The target is a bacterial stress-response A/B barrel domain-containing protein.

Target sequence: MINHIVLLKCRADIAEQQLSNLFCSLHDLVEKIPGLQSCTSGSNCSPEGMNRGYSHAFYMHFCSEQSRDAYLTHPQHEQVKLLIADALEKTKDNLLVMDF

Starting nanobody, numbered sequentially along the chain: QVQLVESVGGLVQPGDSLRLSCAASGPPPVPITYAWFRQVPGKEREFVSHINWRGKTNYADSVEGRFTISRDSAKRTVYLQMNTLAPEDTAAYYCAAGSIGTKDYDDPEYYDSWGQGTLVTVSS

Here is the predicted structure of the unmutated complex.
Amino acid sequence: MINHIVLLKCRADIAEQQLSNLFCSLHDLVEKIPGLQSCTSGSNCSPEGMNRGYSHAFYMHFCSEQSRDAYLTHPQHEQVKLLIADALEKTKDNLLVMDF
Amino acid sequence: QVQLVESVGGLVQPGDSLRLSCAASGPPPVPITYAWFRQVPGKEREFVSHINWRGKTNYADSVEGRFTISRDSAKRTVYLQMNTLAPEDTAAYYCAAGSIGTKDYDDPEYYDSWGQGTLVTVSS
């Protein structure tokens, strides 16, 4: 099993409906991409003040390293990447990815 | 965490229909999935139906064709229309909500909010 964690610095001016569409589109991938078992997402609710500007996250579980690799180039994922890019701040460190 | 309150159930005759509702309150997570489960005393909680963040539905084989799940986003209410009720449908019915997208929509683990349950009795 692969745990795929993505932290996002979303634009401060992003519309609530645009964020909703992004997260719904990420969740849609569970039914479209083989080996993607679950997806969760949301905004930072930690009171510790240690988010370093990362405002949102999504978290995906894959059944294998092979299915995670296939997801990264899947056509349906490629379409969602455009939505991610449009949601992000225009800064160098706007996205943080960790798999384990 | 969203709070869920089911309507009052009831006592009905075989062949009758009954509609359950479940009102959601509190900040809604988006995306969100709603489900109905049921439990007969002494048995494990059984999946009945779900409706996902896009309105897609799935049903347990035992209820497919007789039960319909639906939602009204404006009222933040989920419904279970139960038709052609039979004594084996007698159970406590629970509304559930989850913020996790999964193909395992029939697994209670993926639902993080639950109503207190409402009793439906179909006389024998």

All structures and effects on binding here are a model's predictions, presumably reasonable but not measured.

## Design 1: positions 99 and 101

Two CDR3 swaps come together, S99→N and G101→S. The binder's S99 only grazes target H27, C39 and T40, while G101 makes a backbone hydrogen bond with the strand residue C39. The predicted effect is positive, and this becomes the parent sequence.

N99 hydrogen-bonds to target T40 and the S41 backbone. S101 keeps the C39 bond, adds one to H27 and rests against target H27 and V30. Both swaps plausibly help anchor the loop.

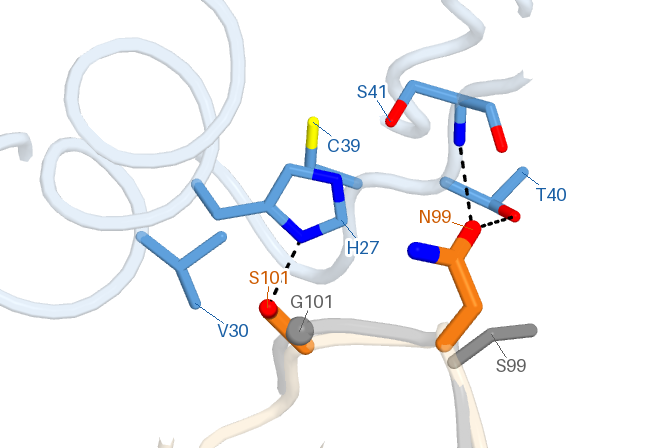
G101→S and S99→N near target H27, V30, C39, T40 and S41, with old side chains gray, new ones orange and target residues blue. Each close-up shows one of several predicted models, with close polar atoms joined by dashes; the text follows the consensus of the predictions, so the two can differ.

## Design 2: positions 54 and 100

R54→Y replaces a CDR2 arginine that forms a salt bridge with target D28, and I100→V shortens a side chain that brushes target S38, C39 and T40. The pair is expected to hurt badly, and the model cannot place the nanobody reliably. Losing the charge opposite D28 is a plausible cause, though valine may contribute.

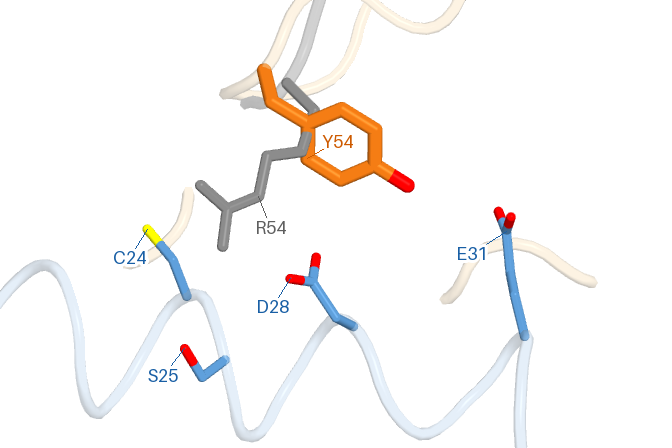
R54→Y laid onto the parent's pose, near target C24, D28 and E31.

## Design 3: position 100

I100→P changes that same loosely touching residue on its own. The calculation strongly disfavors it and finds no dependable binding mode. Proline restricts the backbone and lacks an amide hydrogen, so it may distort the loop where it runs along the target strand.

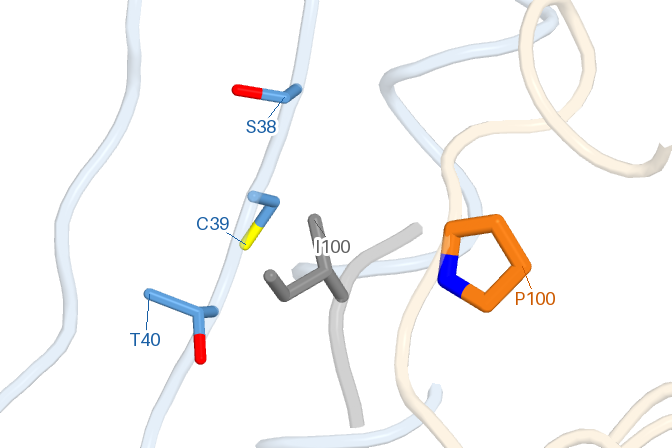
I100→P laid onto the parent's pose, beside target S38, C39 and T40.

## Design 4: position 101

S101→K replaces the serine that touches target H27 and V30 and bonds to H27 and C39. This design is predicted to bind far worse, and its placement is uncertain. A long, charged side chain probably does not fit between the target's helix and strand.

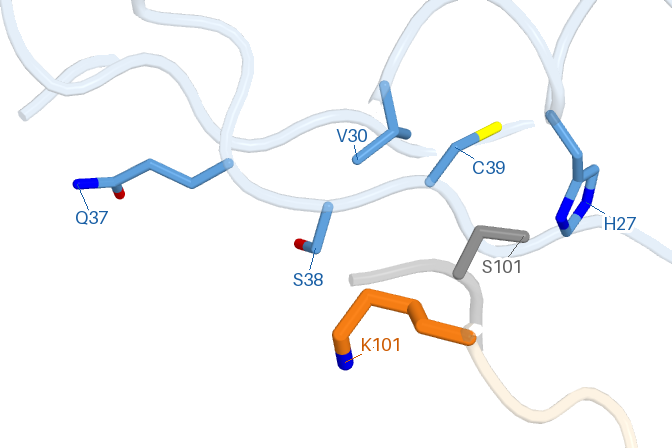
S101→K near target H27, V30 and C39.

## Design 5: positions 99 and 101

N99→G removes the amide bonded to target T40 and S41, while S101→F replaces the hydroxyl bonded to H27. The predicted effect is strongly negative, with no trustworthy complex. Lost hydrogen bonds, a looser backbone or crowding by the ring could each be responsible.

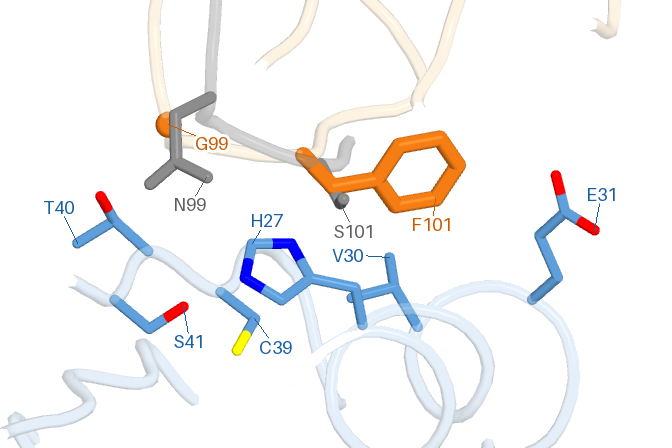
S101→F and N99→G near target H27, V30, T40 and S41.

## Design 6: positions 54 and 99

R54→N neutralizes the partner of target D28, and N99→Q lengthens the side chain that reaches T40 and S41. The result is a much poorer predicted binder that settles into no clear position. Glutamine may overshoot asparagine's partners, but the missing charge could matter as much.

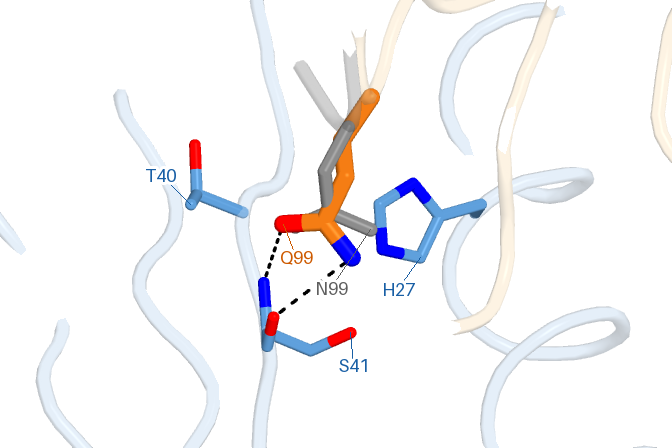
N99→Q near target H27, T40 and S41.

## Design 7: position 101

S101→N exchanges the hydroxyl bonded to target H27 for an amide. The swap is expected to hurt greatly, again leaving the complex uncertain. Asparagine can hydrogen-bond too, so polarity alone seems insufficient and size probably matters.

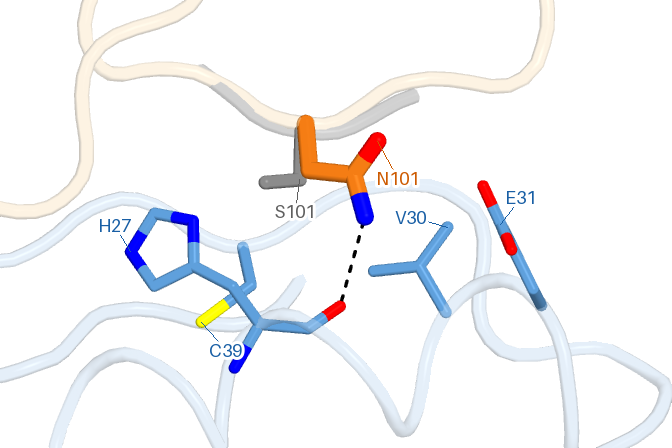
S101→N near target H27, V30 and C39.

## Design 8: positions 53 and 100

W53→Y changes the CDR2 ring that lies against target C24 and H27 and hydrogen-bonds to D28. I100→T puts a hydroxyl where isoleucine skims S38 to T40. The calculation favors the pair, which forms the new parent sequence.

Y53 keeps tryptophan's contacts and adds bonds to the backbone of target H27 and D28. T100 bonds to T40, while N99 trades its T40 bond for a backbone pairing with S41. These polar gains apparently outweigh S101 and K103 losing touch with target V30, though neither swap can be credited alone.

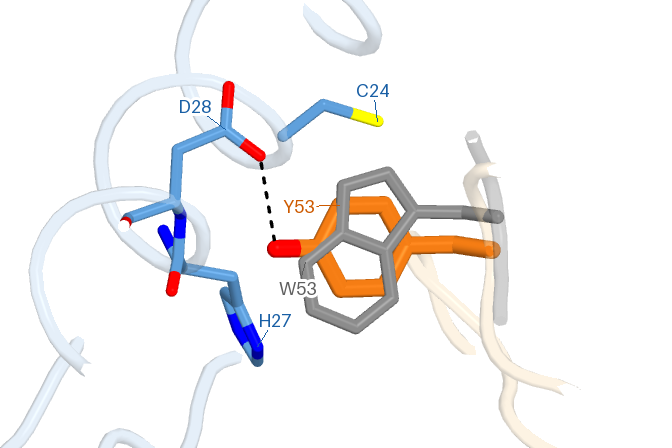
W53→Y near target C24, H27 and D28.

## Design 9: position 101

S101→T adds a methyl group to the residue bonded to target H27 and C39. Predicted binding is about unchanged, so the parent sequence keeps serine. Threonine preserves both bonds and reaches target V30, while the binder's own V30 loses a backbone bond to S41. A small hydroxyl-bearing side chain seems to be what counts.

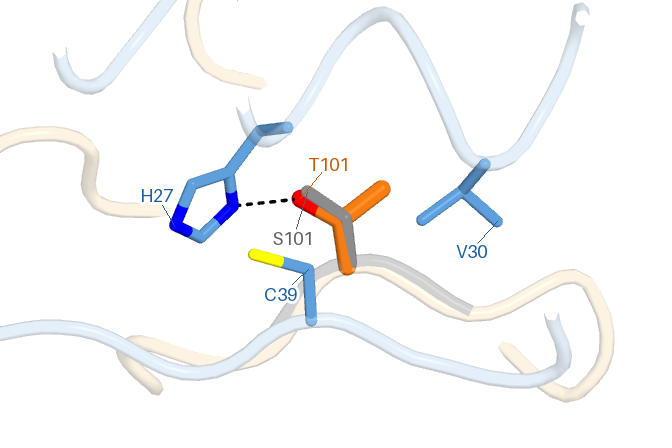
S101→T near target H27, V30 and C39.

## Design 10: positions 101 and 112

S101→L replaces the hydroxyl facing target H27, and D112→Q changes a CDR3 residue with no lasting target contact. The design is heavily disfavored by the calculation, which yields no credible arrangement. Leucine is the likelier cause, given the other large residues tried at 101, but an indirect effect from 112 remains possible.

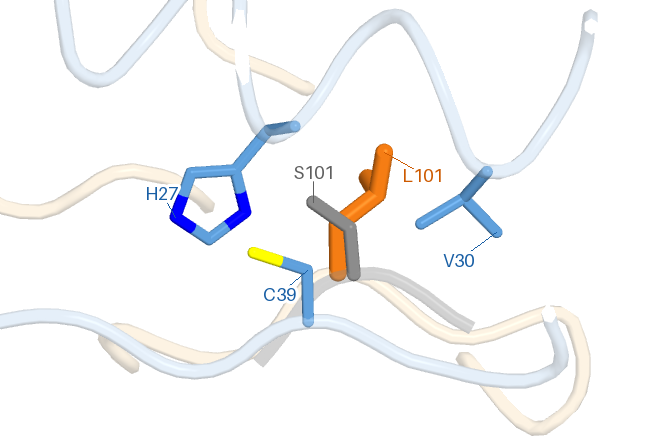
S101→L near target H27, V30 and C39.

## Design 11: position 31

P31→I changes the CDR1 residue that sits against F23, C24 and H27 on the target's helix. The swap is expected to help and joins the parent sequence.

I31 touches the same three residues. The binder's V30 shifts from target S20 to L19 and gives up its S41 bond, while R54 lies closer against D28. Isoleucine may fill this largely nonpolar patch better, or let the loop settle differently.

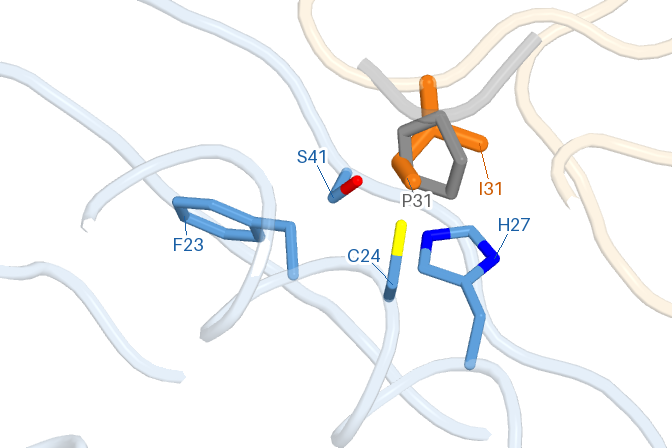
P31→I near target F23, C24 and H27.

## Design 12: positions 31 and 53

I31→P restores proline against target F23, C24 and H27, and Y53→H shrinks the ring bonded to H27 and D28. This design is predicted to bind worse.

H53 keeps the D28 side-chain bond, but its backbone partner is now target C24 rather than H27 and D28. The binder's V30 leaves L19, although K56 gains a salt bridge with target E31. Undoing the previous gain could explain the decline, so histidine's share is unclear.

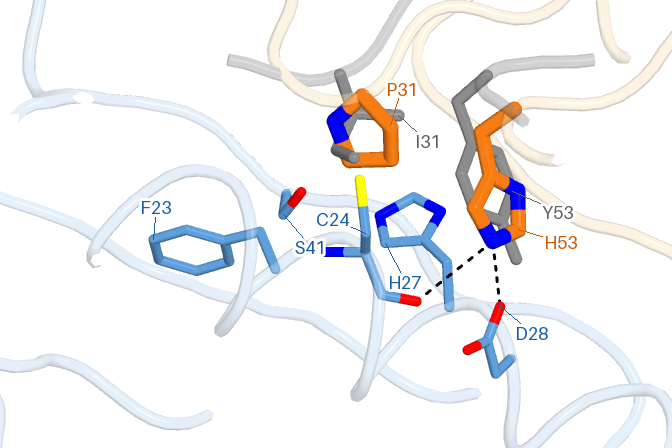
Y53→H and I31→P near target F23, C24, H27 and D28.

## Design 13: positions 53 and 99

Y53→V removes the ring contacting target C24, H27 and D28, while N99→H replaces the amide bonded to the S41 backbone. The predicted effect is sharply negative.

V53 touches only C24, and H99 keeps only the backbone pairing with S41. CDR1 also loses target L19 and F23. Both swaps remove hydrogen bonds, and either may drive the loss.

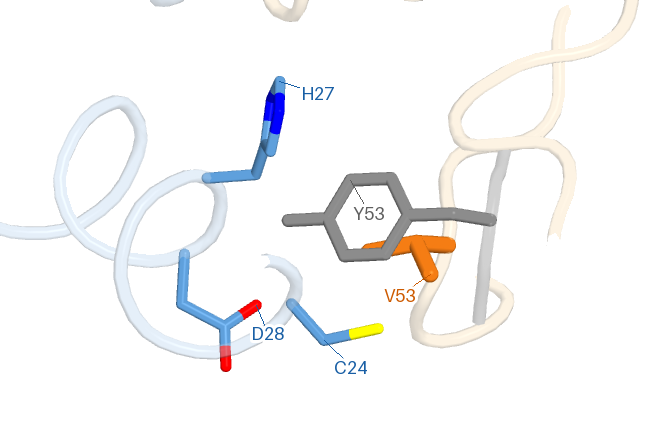
Y53→V near target C24, H27 and D28.

## Design 14: positions 53 and 100

Y53→R replaces the same ring, and T100→Y replaces the threonine bonded to target T40. Together they give a far poorer predicted binder.

Despite the nearby acidic D28, R53 contacts only target C24. Y100 leans on T40 without a hydrogen bond, and N99 loses its backbone pairing with S41. Opposite charge apparently does not guarantee a salt bridge, though the bulky tyrosine may share the blame.

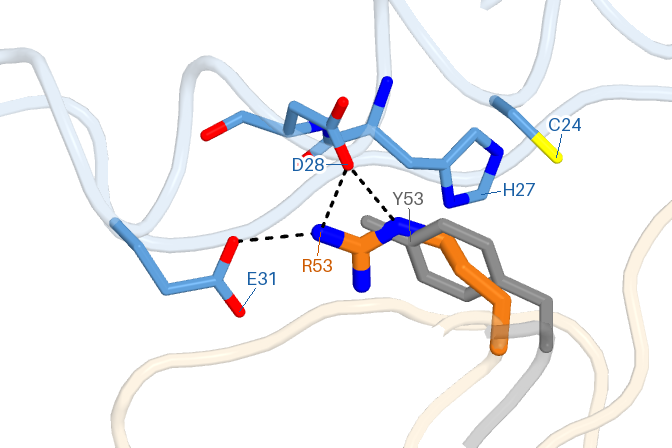
Y53→R near target C24, H27, D28 and E31.

## Design 15: position 103

K103→H changes a CDR3 lysine resting against target E31. The predicted effect is essentially neutral, and lysine stays. H103 touches target V30 and E31 and bonds to the V30 backbone. These extra contacts do not explain why nothing improves.

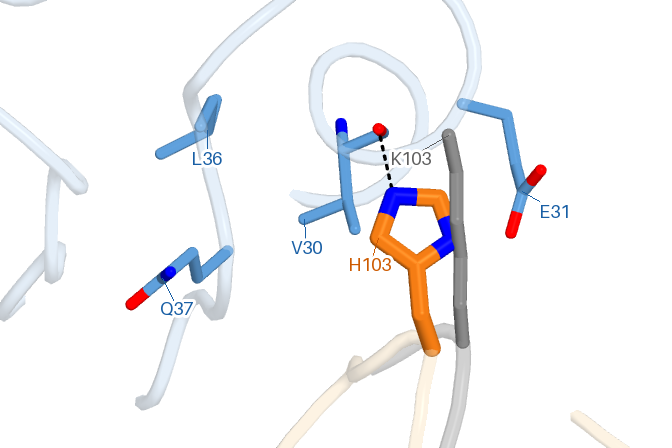
K103→H near target V30, E31 and Q37.

## Design 16: position 99

N99→T alone replaces the asparagine that holds target S41 through both backbone and side chain. The calculation disfavors it by a wide margin.

T99 retains only the backbone pairing. In CDR1, I32 gains target H27, but V30 and I31 lose their contacts with L19 and F23. Asparagine's amide probably helps position the nanobody so that CDR1 meets the helix.

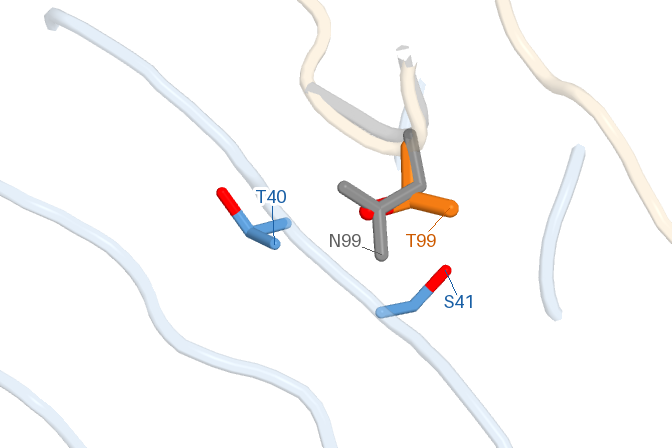
N99→T beside target T40 and S41.

## Design 17: position 101

S101→G returns the residue bonded to target H27 and C39 to its starting identity. This design is predicted to bind much worse.

Glycine still bonds to both through its backbone, but no side chain rests on H27, and the binder's T102 loses its bond to the target Q37 backbone. Serine probably both fills the space and steadies the loop.

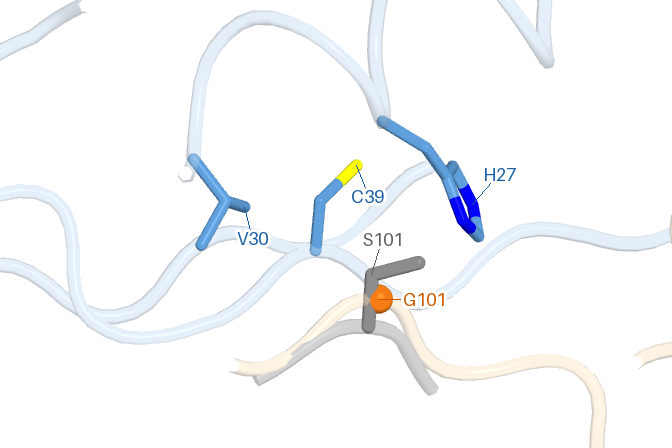
S101→G near target H27, V30 and C39.

## Design 18: positions 100 and 101

T100→Q and S101→A remove the hydroxyls bonded to target T40 and H27, respectively. The pair is expected to hurt severely.

Q100 only skims the strand. A101 touches target H27 and V30 and keeps the C39 backbone bond, but makes no hydrogen bond to H27. N99 also loses its backbone pairing with S41. The hydroxyls seem valuable, although their contributions cannot be separated here.

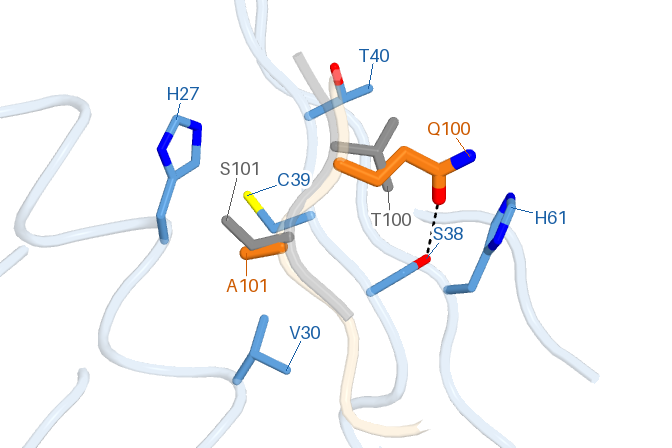
S101→A and T100→Q near target H27, V30, C39 and T40.

## Design 19: positions 99 and 103

N99→T again replaces the amide bonded to target S41, now with K103→Y at the residue touching E31. The predicted effect is strongly negative.

T99 keeps just the backbone pairing, CDR1 again loses target L19 and F23, and Y103 merely brushes Q37. N99→T alone gave a similar result, so little can be concluded about tyrosine.

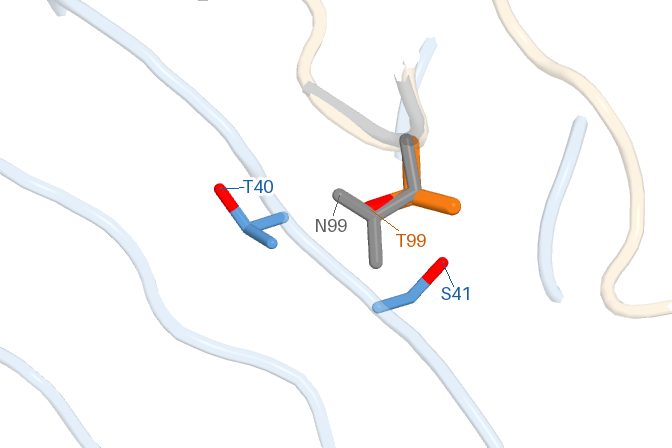
N99→T beside target T40 and S41.

## What the predictions favor

The best is design 11, carrying P31→I, W53→Y, S99→N, I100→T and G101→S. It is predicted to bind far better than the starting nanobody, with a confidently modelled interface.

Final sequence: QVQLVESVGGLVQPGDSLRLSCAASGPPPVIITYAWFRQVPGKEREFVSHINYRGKTNYADSVEGRFTISRDSAKRTVYLQMNTLAPEDTAAYYCAAGNTSTKDYDDPEYYDSWGQGTLVTVSS

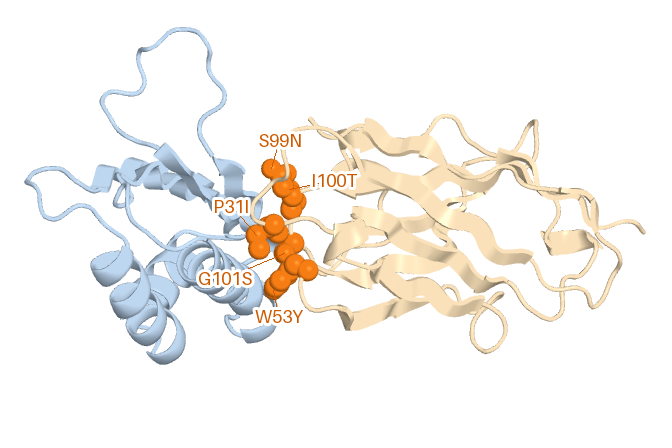
The final complex, with the target pale blue, the binder pale orange and side chains that differ from the start as orange spheres.

Against the target's helix, the predictions favor nonpolar side chains at binder positions 30 and 31, covering L19, F23 and C24, with isoleucine preferred to proline at 31. The best design has tyrosine at 53, lying on C24 and H27 and bonding to D28, and arginine at 54 pairing with D28. Replacements for these two fare poorly, though always alongside another swap.

Along the target strand from Q37 to S41, the predictions favor backbone pairing supported by short polar side chains: asparagine at binder position 99 for S41, threonine at 100 for T40, and serine or threonine at 101 for H27. The binder's T102 adds a bond to Q37, and 103 accepts lysine or histidine beside E31. The clearest things to avoid are threonine at 99, proline at 100, and either glycine or anything larger than threonine at 101.